# Reading an antibody interface on a tetratricopeptide repeat protein

A tryptophan on a helix near the C-terminus offers a broad nonpolar face at this site on a tetratricopeptide repeat protein from Bacteroidota. The rest of the site combines other helical residues with polar loops, and the binder is an antibody Fv. All structures and outcomes here come from modelling, and none has been checked in the laboratory.

Target sequence: MKTYEEFLDTIKQSTPPKELSTHLLALWYDANNDWDKAHKYVDGPTDPTSHWIHAYLHRKEGDMANADYWYKRADKVRPDISLDEEWALIAKKLISLTR

Starting Fv: VH: QVQLVQSGAEVKKPGASVKVSCKASGYNFTMYKMHWVRQAPGQGLEWVGWINASLSLTFYAQKFRGRVTMTRDTSISTAYMELSRLRSDDTAVYYCARPHGNQNQNDFAYWGRGTLVTVSS VL: QAVLTQPPSVSGAPGQRVTISCTGSSSNIGDGHPVHWYQQLPGTAPKLLIYGDNERPSGVPDRFSGSKSGTSASLAITGLQAEDEADYYCQSYDDSIEEPVFGGGTQLTVL

Here is the predicted structure of the unmutated complex.
């Protein structure tokens, strides 16, 4: 996946591209409103980016205590930006790292 | 209890636009897609599109691309569908609908009562 | 021009069993996409009756059941009652157009 716009174009597909990382798969399922699948991709891994997406998913569902737990593990605080802005921020960061 | 309350009936002339609203309550609005489905008088159901309420990402049926715009306002849990360049065969009841779960199933478990849009000269 | 094909009408007597067929193609039901069923009483919005081929939402009696095989699906109604008189629609997803697709509807009459 080379650009953010290319990633957005994949969300209309019935299944995600096979090349997506686990982080991008979590964001892809979240964009298709499959919170349970998105959460599964980030619930086991221990890296900070998985913790960040995990926190975002709990913020989206309204579980702020659990969200703050995972933001802390990602070395972050709960942001003031909207859910769509945070999703886009994570996606753009992930795609920039794969260049 | 999930509730979808739609705006009232509209009468429009050909070439005009219409914007229908759907106010959601009883669930976390950002966790679900909102679909729009229409039904012409005496006819079957026809999918118009969906919006991801959290991300404002939209996907429209091919038949309506270029004429339909779906938006939402998360502060009031409300989805909107605007259809432009109306013609007489756009006369239909327009429904908003939500899936039963927040897994990616394209079912329609909760429906608004519908908004009749009549297009006549 | 519905993507999924249903008989225009079916009928049955009270207490009988009726089935409503839903025929698709390899790009929708035949590609493993789930089939959902809706009941629509006159002048009302559709109501979800069956989802995911054979699952009943809470409040739907067990005399309604769904099944899927190959490119087709079927809704069965046993113990037919006067209140079952309605229009019934099947719905799935089509890979070739990347959209939800509906059947043309079946009018059930209880005699």
């Amino acid at each position: 996946m080379k650009t953010y716009e290319e990633f957005l174009d994949t969300i209309k597909q019935s299944t995600p591209p096979k090349e997506l990382s686990t982080h991008l798969l979590a964001l892809w399922y979240d964009a298709n409103n499959d919170w349970d699948k998105a959460h599964k991709y980030v619930d086991g891994p221990t890296d900070p980016t998985s913790h960040w997406i995990h926190a975002y998913l709990h913020r989206k569902e309204g579980d702020m205590a659990n969200a703050d737990y995972w933001y802390k593990r990602a070395d972050k605080v709960r942001p003031d930006i909207s859910l769509d802005e945070e999703w886009a921020l994570i996606a753009k960061k992930l795609i920039s790292l794969t260049r | 209890q999930v509730q979808l309350v739609q705006s009232g009936a509209e009468v429009k002339k050909p070439g005009a636009s219409v914007k229908v609203s759907c106010k959601a309550s009883g669930y976390n609005f950002t966790m679900y897609k909102m679909h729009w489905v229409r039904q012409a008088p005496g006819q079957g159901l026809e999918w118009v599109g969906w919006i991801n309420a959290s991300l404002s990402l939209t996907f429209y049926a091919q038949k309506f691309r270029g004429r339909v715009t779906m938006t939402r306002d998360t502060s009031i849990s409300t989805a909107y569908m605007e259809l432009s360049r109306l013609r007489s065969d756009d006369t239909a009841v327009y429904y908003c609908a939500r899936p039963h779960g927040n897994q990616n199933q394209n079912d329609f478990a909760y429906w608004g009562r519908g908004t009749l849009v009549t297009v006549s000269s | 021009q519905a993507v999924l094909t249903q008989p225009p009408s079916v009928s049955g007597a009270p207490g009988q069993r009726v089935t409503i067929s839903c025929t698709g193609s390899s790009s929708n039901i035949g590609d493993g996409h789930p089939v959902h069923w809706y009941q629509q009483l006159p002048g009302t919005a559709p109501k979800l009756l069956i989802y995911g081929d054979n699952e009943r939402p809470s409040g739907v009696p067990d005399r309604f059941s769904g099944s899927k095989s190959g490119t087709s699906a079927s809704l069965a109604i046993t113990g037919l009652q006067a209140e079952d008189e309605a229009d019934y629609y099947c719905q799935s997803y089509d890979d070739s157009i990347e959209e939800p697709v509906f059947g043309g509807g079946t009018q059930l009459t209880v005699l």

Binder residues carry H: or L: for the heavy or light chain and are numbered sequentially along each. Residues without a prefix belong to the target.

At the start, H:Leu55 in CDR-H2 rests against that tryptophan, Trp87, and against Ala31 and Asp84. In CDR-H1, H:Met31 lies across Trp35, Lys60 and Glu61. Each trial is compared with the baseline, the best design up to that point.

## 1. H:N52M

H:N52M underperforms the starting design in silico by a wide margin and is dropped. H:Asn52, in CDR-H2, hydrogen-bonds to the backbone of Ala31, whereas the methionine variant cannot be placed reliably on the target. A longer side chain without an amide probably suits neither the space nor that polar partner.

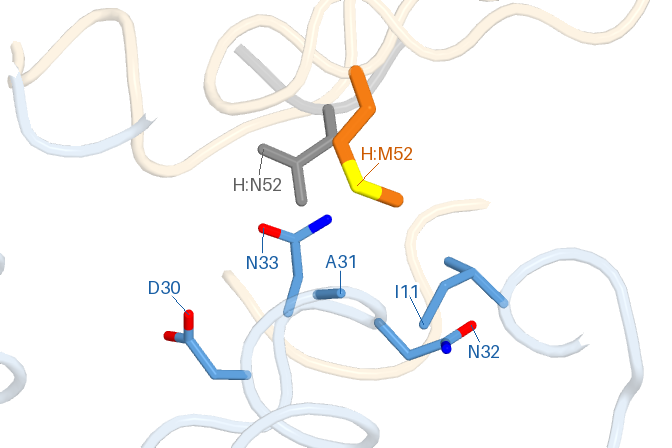
H:N52M near Ala31, Asn32 and Asn33, with the old side chain gray, the new one orange and target residues blue. In every panel, a dashed line is a polar contact in that particular model; the text follows the consensus of the predictions, so the two can differ.

## 2. L:Y93H

With L:Y93H, the design outperforms the baseline in silico and replaces it. Tyrosine and histidine at this CDR-L3 position both lie against Ser14. The smaller ring may sit more comfortably beside the polar loop, but the contacts do not explain the gain.

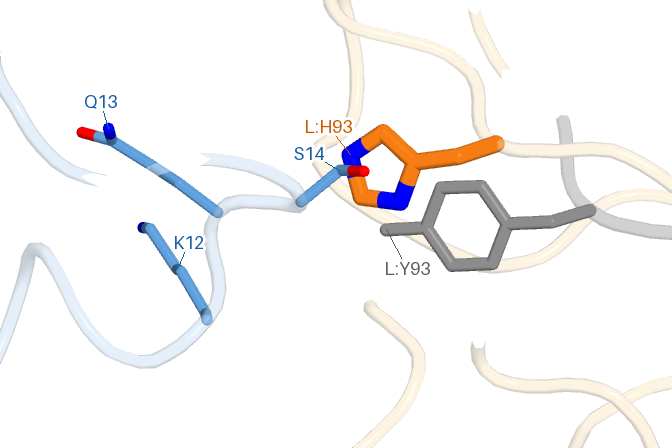
L:Y93H beside target Lys12, Gln13 and Ser14.

## 3. H:N102R

H:N102R underperforms heavily in silico, so asparagine stays. H:Asn102, in CDR-H3, only grazes the stretch from Asn33 to Asp36, and arginine leaves no dependable model of the complex. Although the nearby aspartates might seem to invite a positive charge, this long side chain may be hard to accommodate.

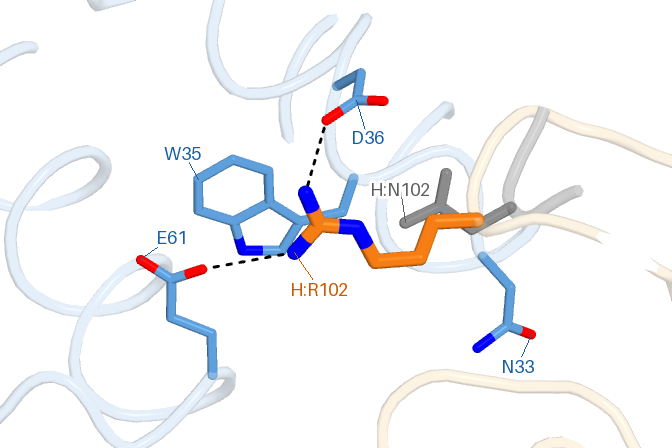
H:N102R with target Asn33, Trp35, Asp36 and Glu61.

## 4. H:T30S + H:N104D

The pair H:T30S + H:N104D greatly underperforms in silico and is discarded. In the baseline, H:Thr30 of CDR-H1 brushes Asn33 and Lys60, while H:Asn104 of CDR-H3 hydrogen-bonds to the Ser14 backbone and leans on Asn32. The variant's placement is uncertain. Aspartate removes a hydrogen-bond donor and adds a charge that could be costly to bury, but either substitution may be responsible.

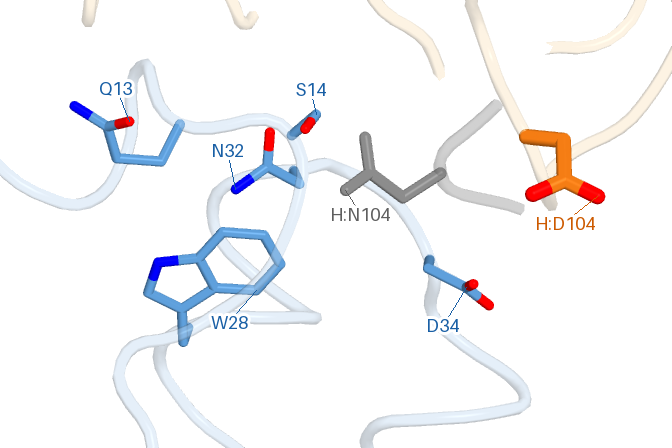
H:N104D among target Ser14, Trp28, Asn32 and Asp34.

## 5. H:Y32F + H:L55M + H:F59L + H:N102F

Together, H:Y32F + H:L55M + H:F59L + H:N102F underperform sharply in silico, and none is kept. H:Phe32 skims Asn33 as the tyrosine does, and H:Met55 retains the leucine's partners. In CDR-H2, H:Leu59 holds Lys12 but loses the phenylalanine's contact with Ile11, which H:Leu57 picks up. H:Phe102 presses more closely on Asp34, Trp35 and Asp36, and H:Asn28 gains a hydrogen bond to the Lys60 backbone. Added contacts evidently do not guarantee improvement, and the loss cannot be traced to one substitution.

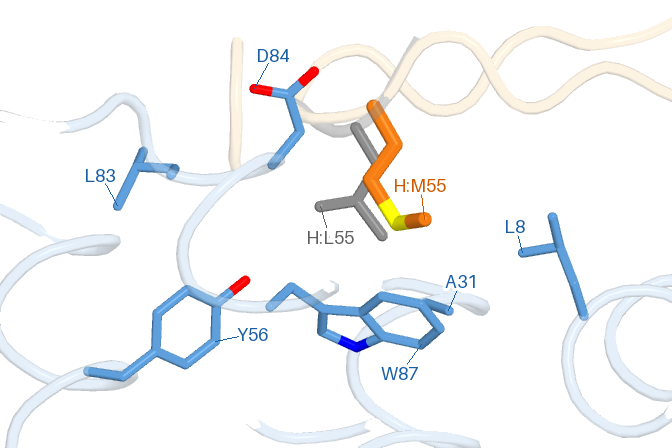
H:L55M with target Ala31, Asp84 and Trp87.

## 6. H:L57G

In silico, H:L57G underperforms by a large margin, leaving the baseline unchanged. H:Leu57, in CDR-H2, makes a nonpolar contact with Leu8, and the glycine variant has no trustworthy bound position. Removing the side chain probably uncovers this hydrophobic patch and may also loosen the loop.

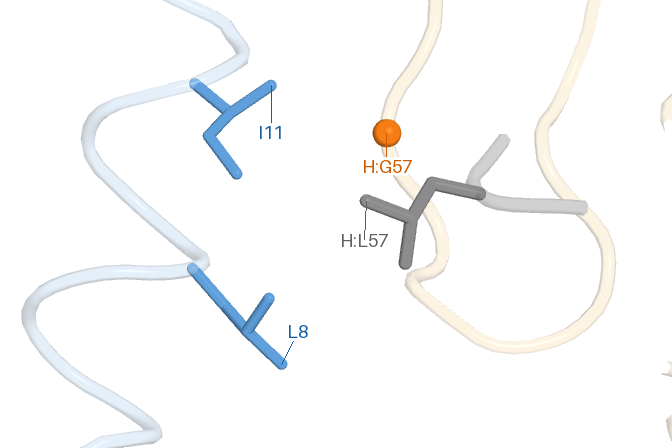
H:L57G next to target Leu8 and Ile11.

## 7. H:T30V

H:T30V outperforms the baseline in silico and is carried forward. Threonine makes only glancing contact with Asn33 and Lys60, whereas H:Val30 hydrogen-bonds to Asn33 through its own backbone. Valine has nearly the same shape, with a methyl in place of the hydroxyl, so it may help indirectly by shifting how CDR-H1 sits.

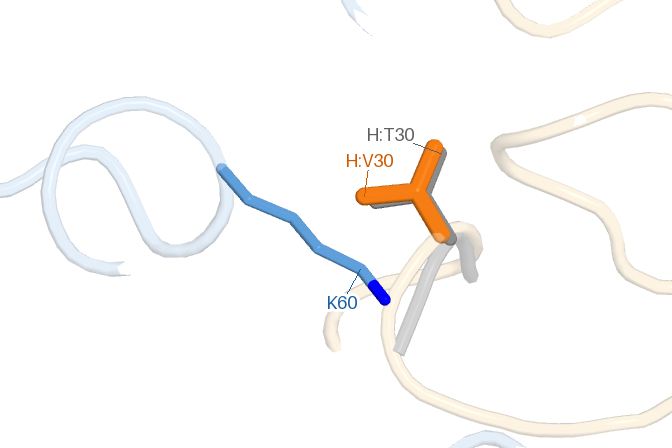
H:T30V near target Lys60.

## 8. H:N104V

The H:N104V variant outperforms in silico and becomes the baseline. Asparagine hydrogen-bonds to the Ser14 backbone and, through its own backbone, to Asp34. Valine gives up those bonds, keeps the contact with Asn32 and nestles against Ser14, Trp28 and Tyr29. The aromatic rings plausibly favor a compact nonpolar neighbor. An interface hydrogen bond can be worth little, since its partners must first give up bonds to water.

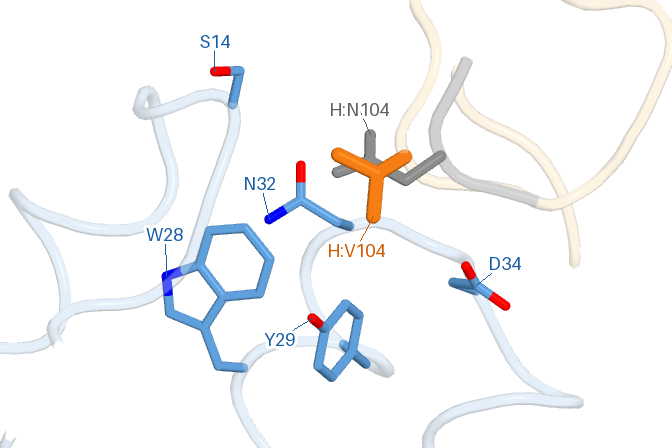
H:N104V among target Ser14, Trp28, Tyr29 and Asn32.

## 9. L:E98I

L:E98I underperforms in silico and is set aside. In CDR-L3, both side chains lie along Lys12 and Gln13. Elsewhere, H:Trp50 loses contact with Ile11, while H:Asn28 gains a hydrogen bond to the Glu61 backbone. Glutamate's negative charge may complement Lys12 in a way isoleucine cannot.

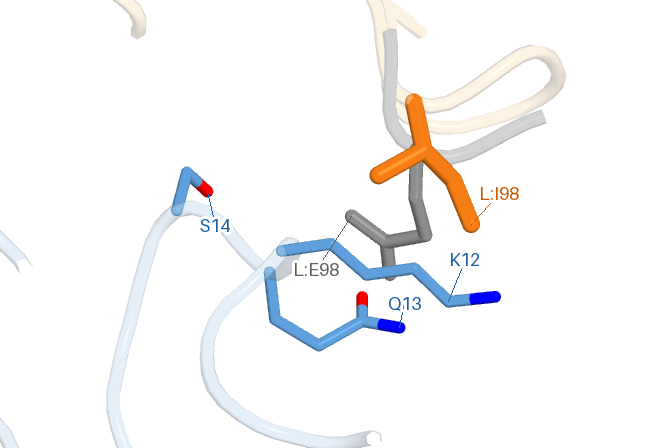
L:E98I beside target Lys12, Gln13 and Ser14.

## 10. H:Q103N

H:Q103N roughly matches the baseline in silico and is not adopted. Glutamine at this CDR-H3 position lightly contacts Asn32, Asn33 and Asp34. With asparagine, a hydrogen bond links its backbone to that of Asn33, but H:Val104 loses contact with Ser14. The two effects may cancel.

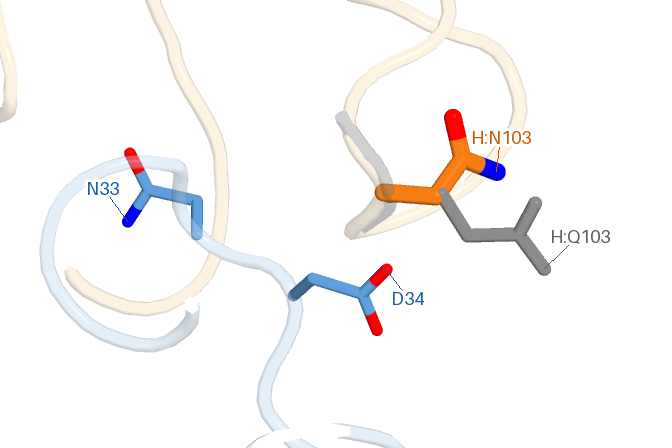
H:Q103N near target Asn33 and Asp34.

## 11. H:Q103S + L:H33E

Combined, H:Q103S + L:H33E outperform the baseline in silico, and both are kept. H:Ser103 remains as loosely engaged with Asn32, Asn33 and Asp34 as glutamine. In CDR-L1, L:Glu33 turns the histidine's marginal contact with Ser14 into a hydrogen bond. A carboxylate is a good acceptor for a serine hydroxyl, which offers a plausible explanation, although neither substitution is tested alone.

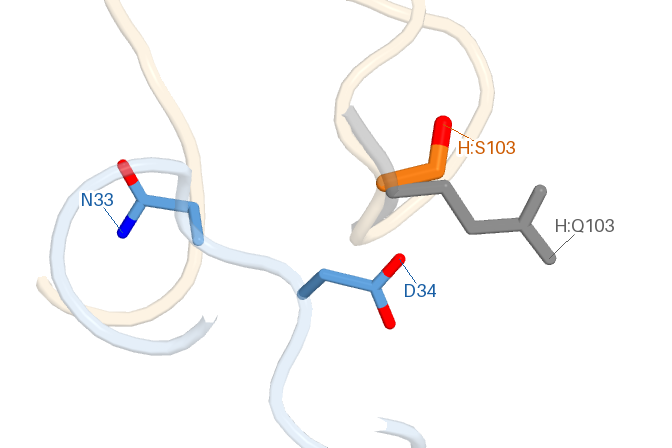
H:Q103S near target Asn33 and Asp34.

## 12. H:Y32H + H:S54A + H:S56N + L:D95N

The set H:Y32H + H:S54A + H:S56N + L:D95N outperforms in silico and forms the new baseline. The heavy-chain contacts hardly change: H:His32 still grazes Asn33, H:Ala54 still skirts Lys60, Leu83 and Asp84, and H:Asn56, like serine, has no lasting target contact. In CDR-L3, L:Asn95 hydrogen-bonds to Ser14, which aspartate scarcely reaches. An amide can both donate and accept, which may help here, but the gain belongs to the whole set.

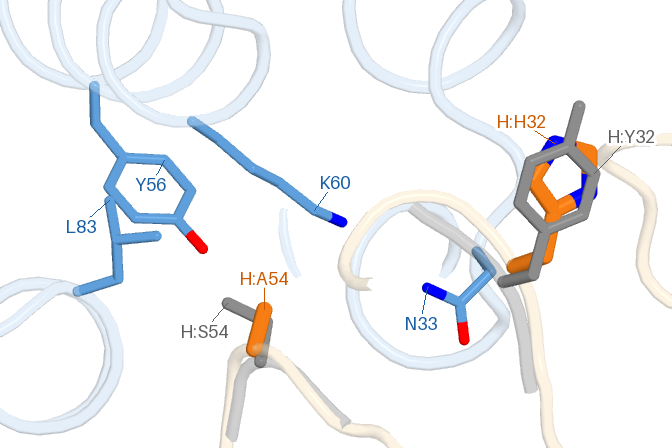
H:S54A and H:Y32H with target Asn33, Tyr56, Lys60 and Leu83.

## 13. H:H32T + L:E98V

H:H32T + L:E98V underperforms in silico, so the baseline stands. H:Thr32 keeps the faint contact with Asn33, and L:Val98 stays against Lys12 and Gln13. However, H:Val30 loses its backbone hydrogen bond to Asn33, and H:Val104 parts from Ser14. The result is consistent with trial 9 in favoring a negative charge near Lys12, though the CDR-H1 substitution could also contribute.

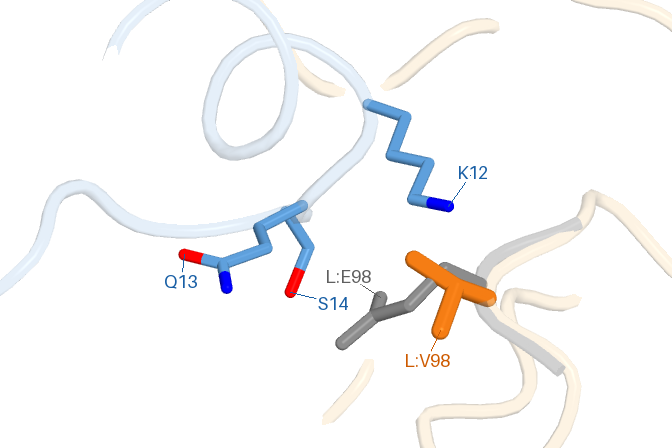
L:E98V beside target Lys12, Gln13 and Ser14.

## 14. L:H93Y

The reversion L:H93Y performs about level with the baseline in silico, and histidine stays. Tyrosine keeps the Ser14 contact and adds a hydrogen bond to the Lys12 backbone. Meanwhile, L:Glu98 forms a salt bridge with Lys12 but leaves Gln13. Histidine's advantage in trial 2 therefore seems to depend on the surrounding residues, several of which have since changed.

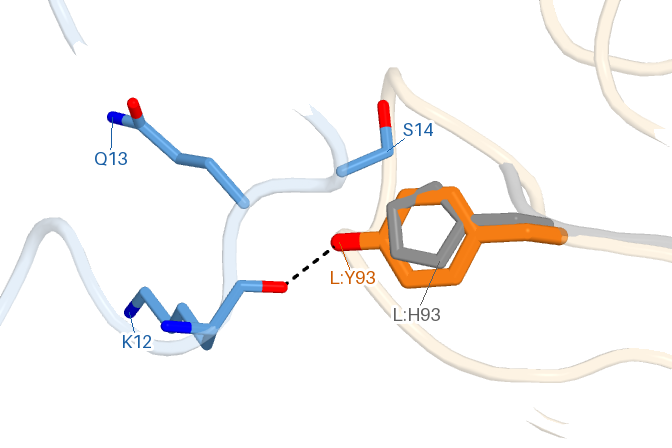
L:H93Y with target Lys12, Gln13 and Ser14.

## 15. H:H32F + H:A54S + H:V104P + L:H93Y

With H:H32F + H:A54S + H:V104P + L:H93Y, the design underperforms in silico and is not retained. H:Phe32 and H:Ser54 remain peripheral, the serine also brushing Tyr56. H:Pro104 keeps Trp28, Tyr29 and Asn32 but loses Ser14. L:Tyr93 repeats the changes of trial 14 and also meets Gln13, while the H:Lys33 backbone gains a hydrogen bond to Asn33. Proline may constrain CDR-H3 unfavorably, but its effect is not isolated.

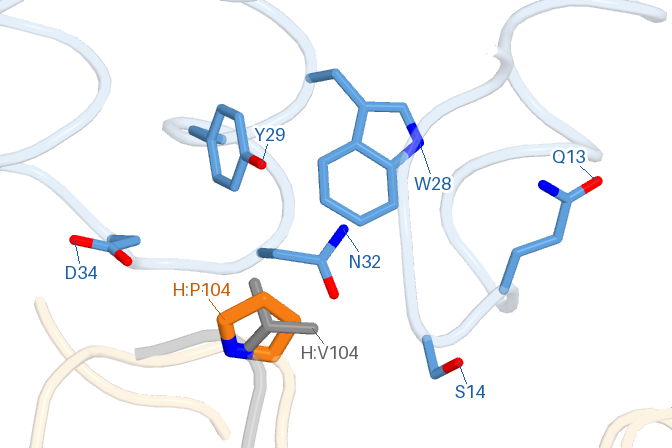
H:V104P among target Ser14, Trp28, Tyr29 and Asn32.

## What the target asks of a binder

The best design overall comes from trial 12. It far outperforms the starting Fv in silico and has a confidently predicted interface. It carries H:T30V + H:Y32H + H:S54A + H:S56N + H:Q103S + H:N104V + L:H33E + L:Y93H + L:D95N.

Final Fv: VH: QVQLVQSGAEVKKPGASVKVSCKASGYNFVMHKMHWVRQAPGQGLEWVGWINAALNLTFYAQKFRGRVTMTRDTSISTAYMELSRLRSDDTAVYYCARPHGNSVQNDFAYWGRGTLVTVSS VL: QAVLTQPPSVSGAPGQRVTISCTGSSSNIGDGEPVHWYQQLPGTAPKLLIYGDNERPSGVPDRFSGSKSGTSASLAITGLQAEDEADYYCQSHDNSIEEPVFGGGTQLTVL

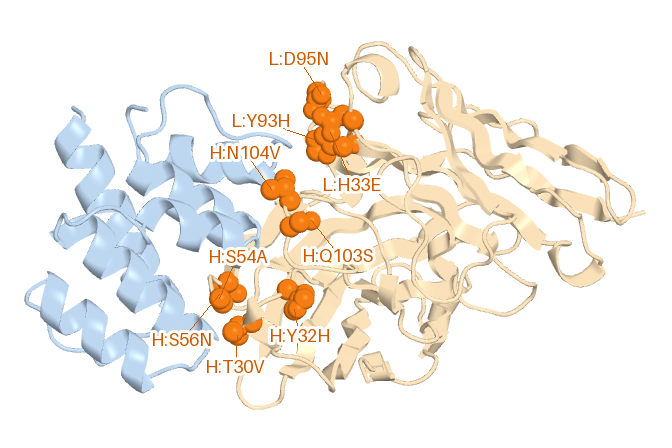
The final complex, with the target pale blue, the binder pale orange and side chains that differ from the start shown as orange spheres.

The predictions favor nonpolar heavy-chain side chains against the target's helices. H:Trp50, H:Leu55, H:Leu57 and H:Phe59 together cover Leu8, Ile11, Lys12, Ala31, Asp84 and Trp87. H:Met31 spans Trp35, Lys60 and Glu61, and the compact H:Val104 meets Trp28 and Tyr29.

Around the loops, they favor hydrogen bonds: the H:Asn52 amide with the Ala31 backbone, H:Lys33 with Asn32, and the H:Val30 backbone with Asn33. The polar L:Glu33 and L:Asn95 both bond to Ser14, which also accepts either histidine or tyrosine at L:93. An acidic L:Glu98 is preferred beside Lys12.

The single substitutions argue against methionine at H:52, glycine at H:57, arginine at H:102 and isoleucine at L:98. Aspartate or proline at H:104 and valine at L:98 also look unfavorable in the models, with less certainty because each appears only alongside other substitutions.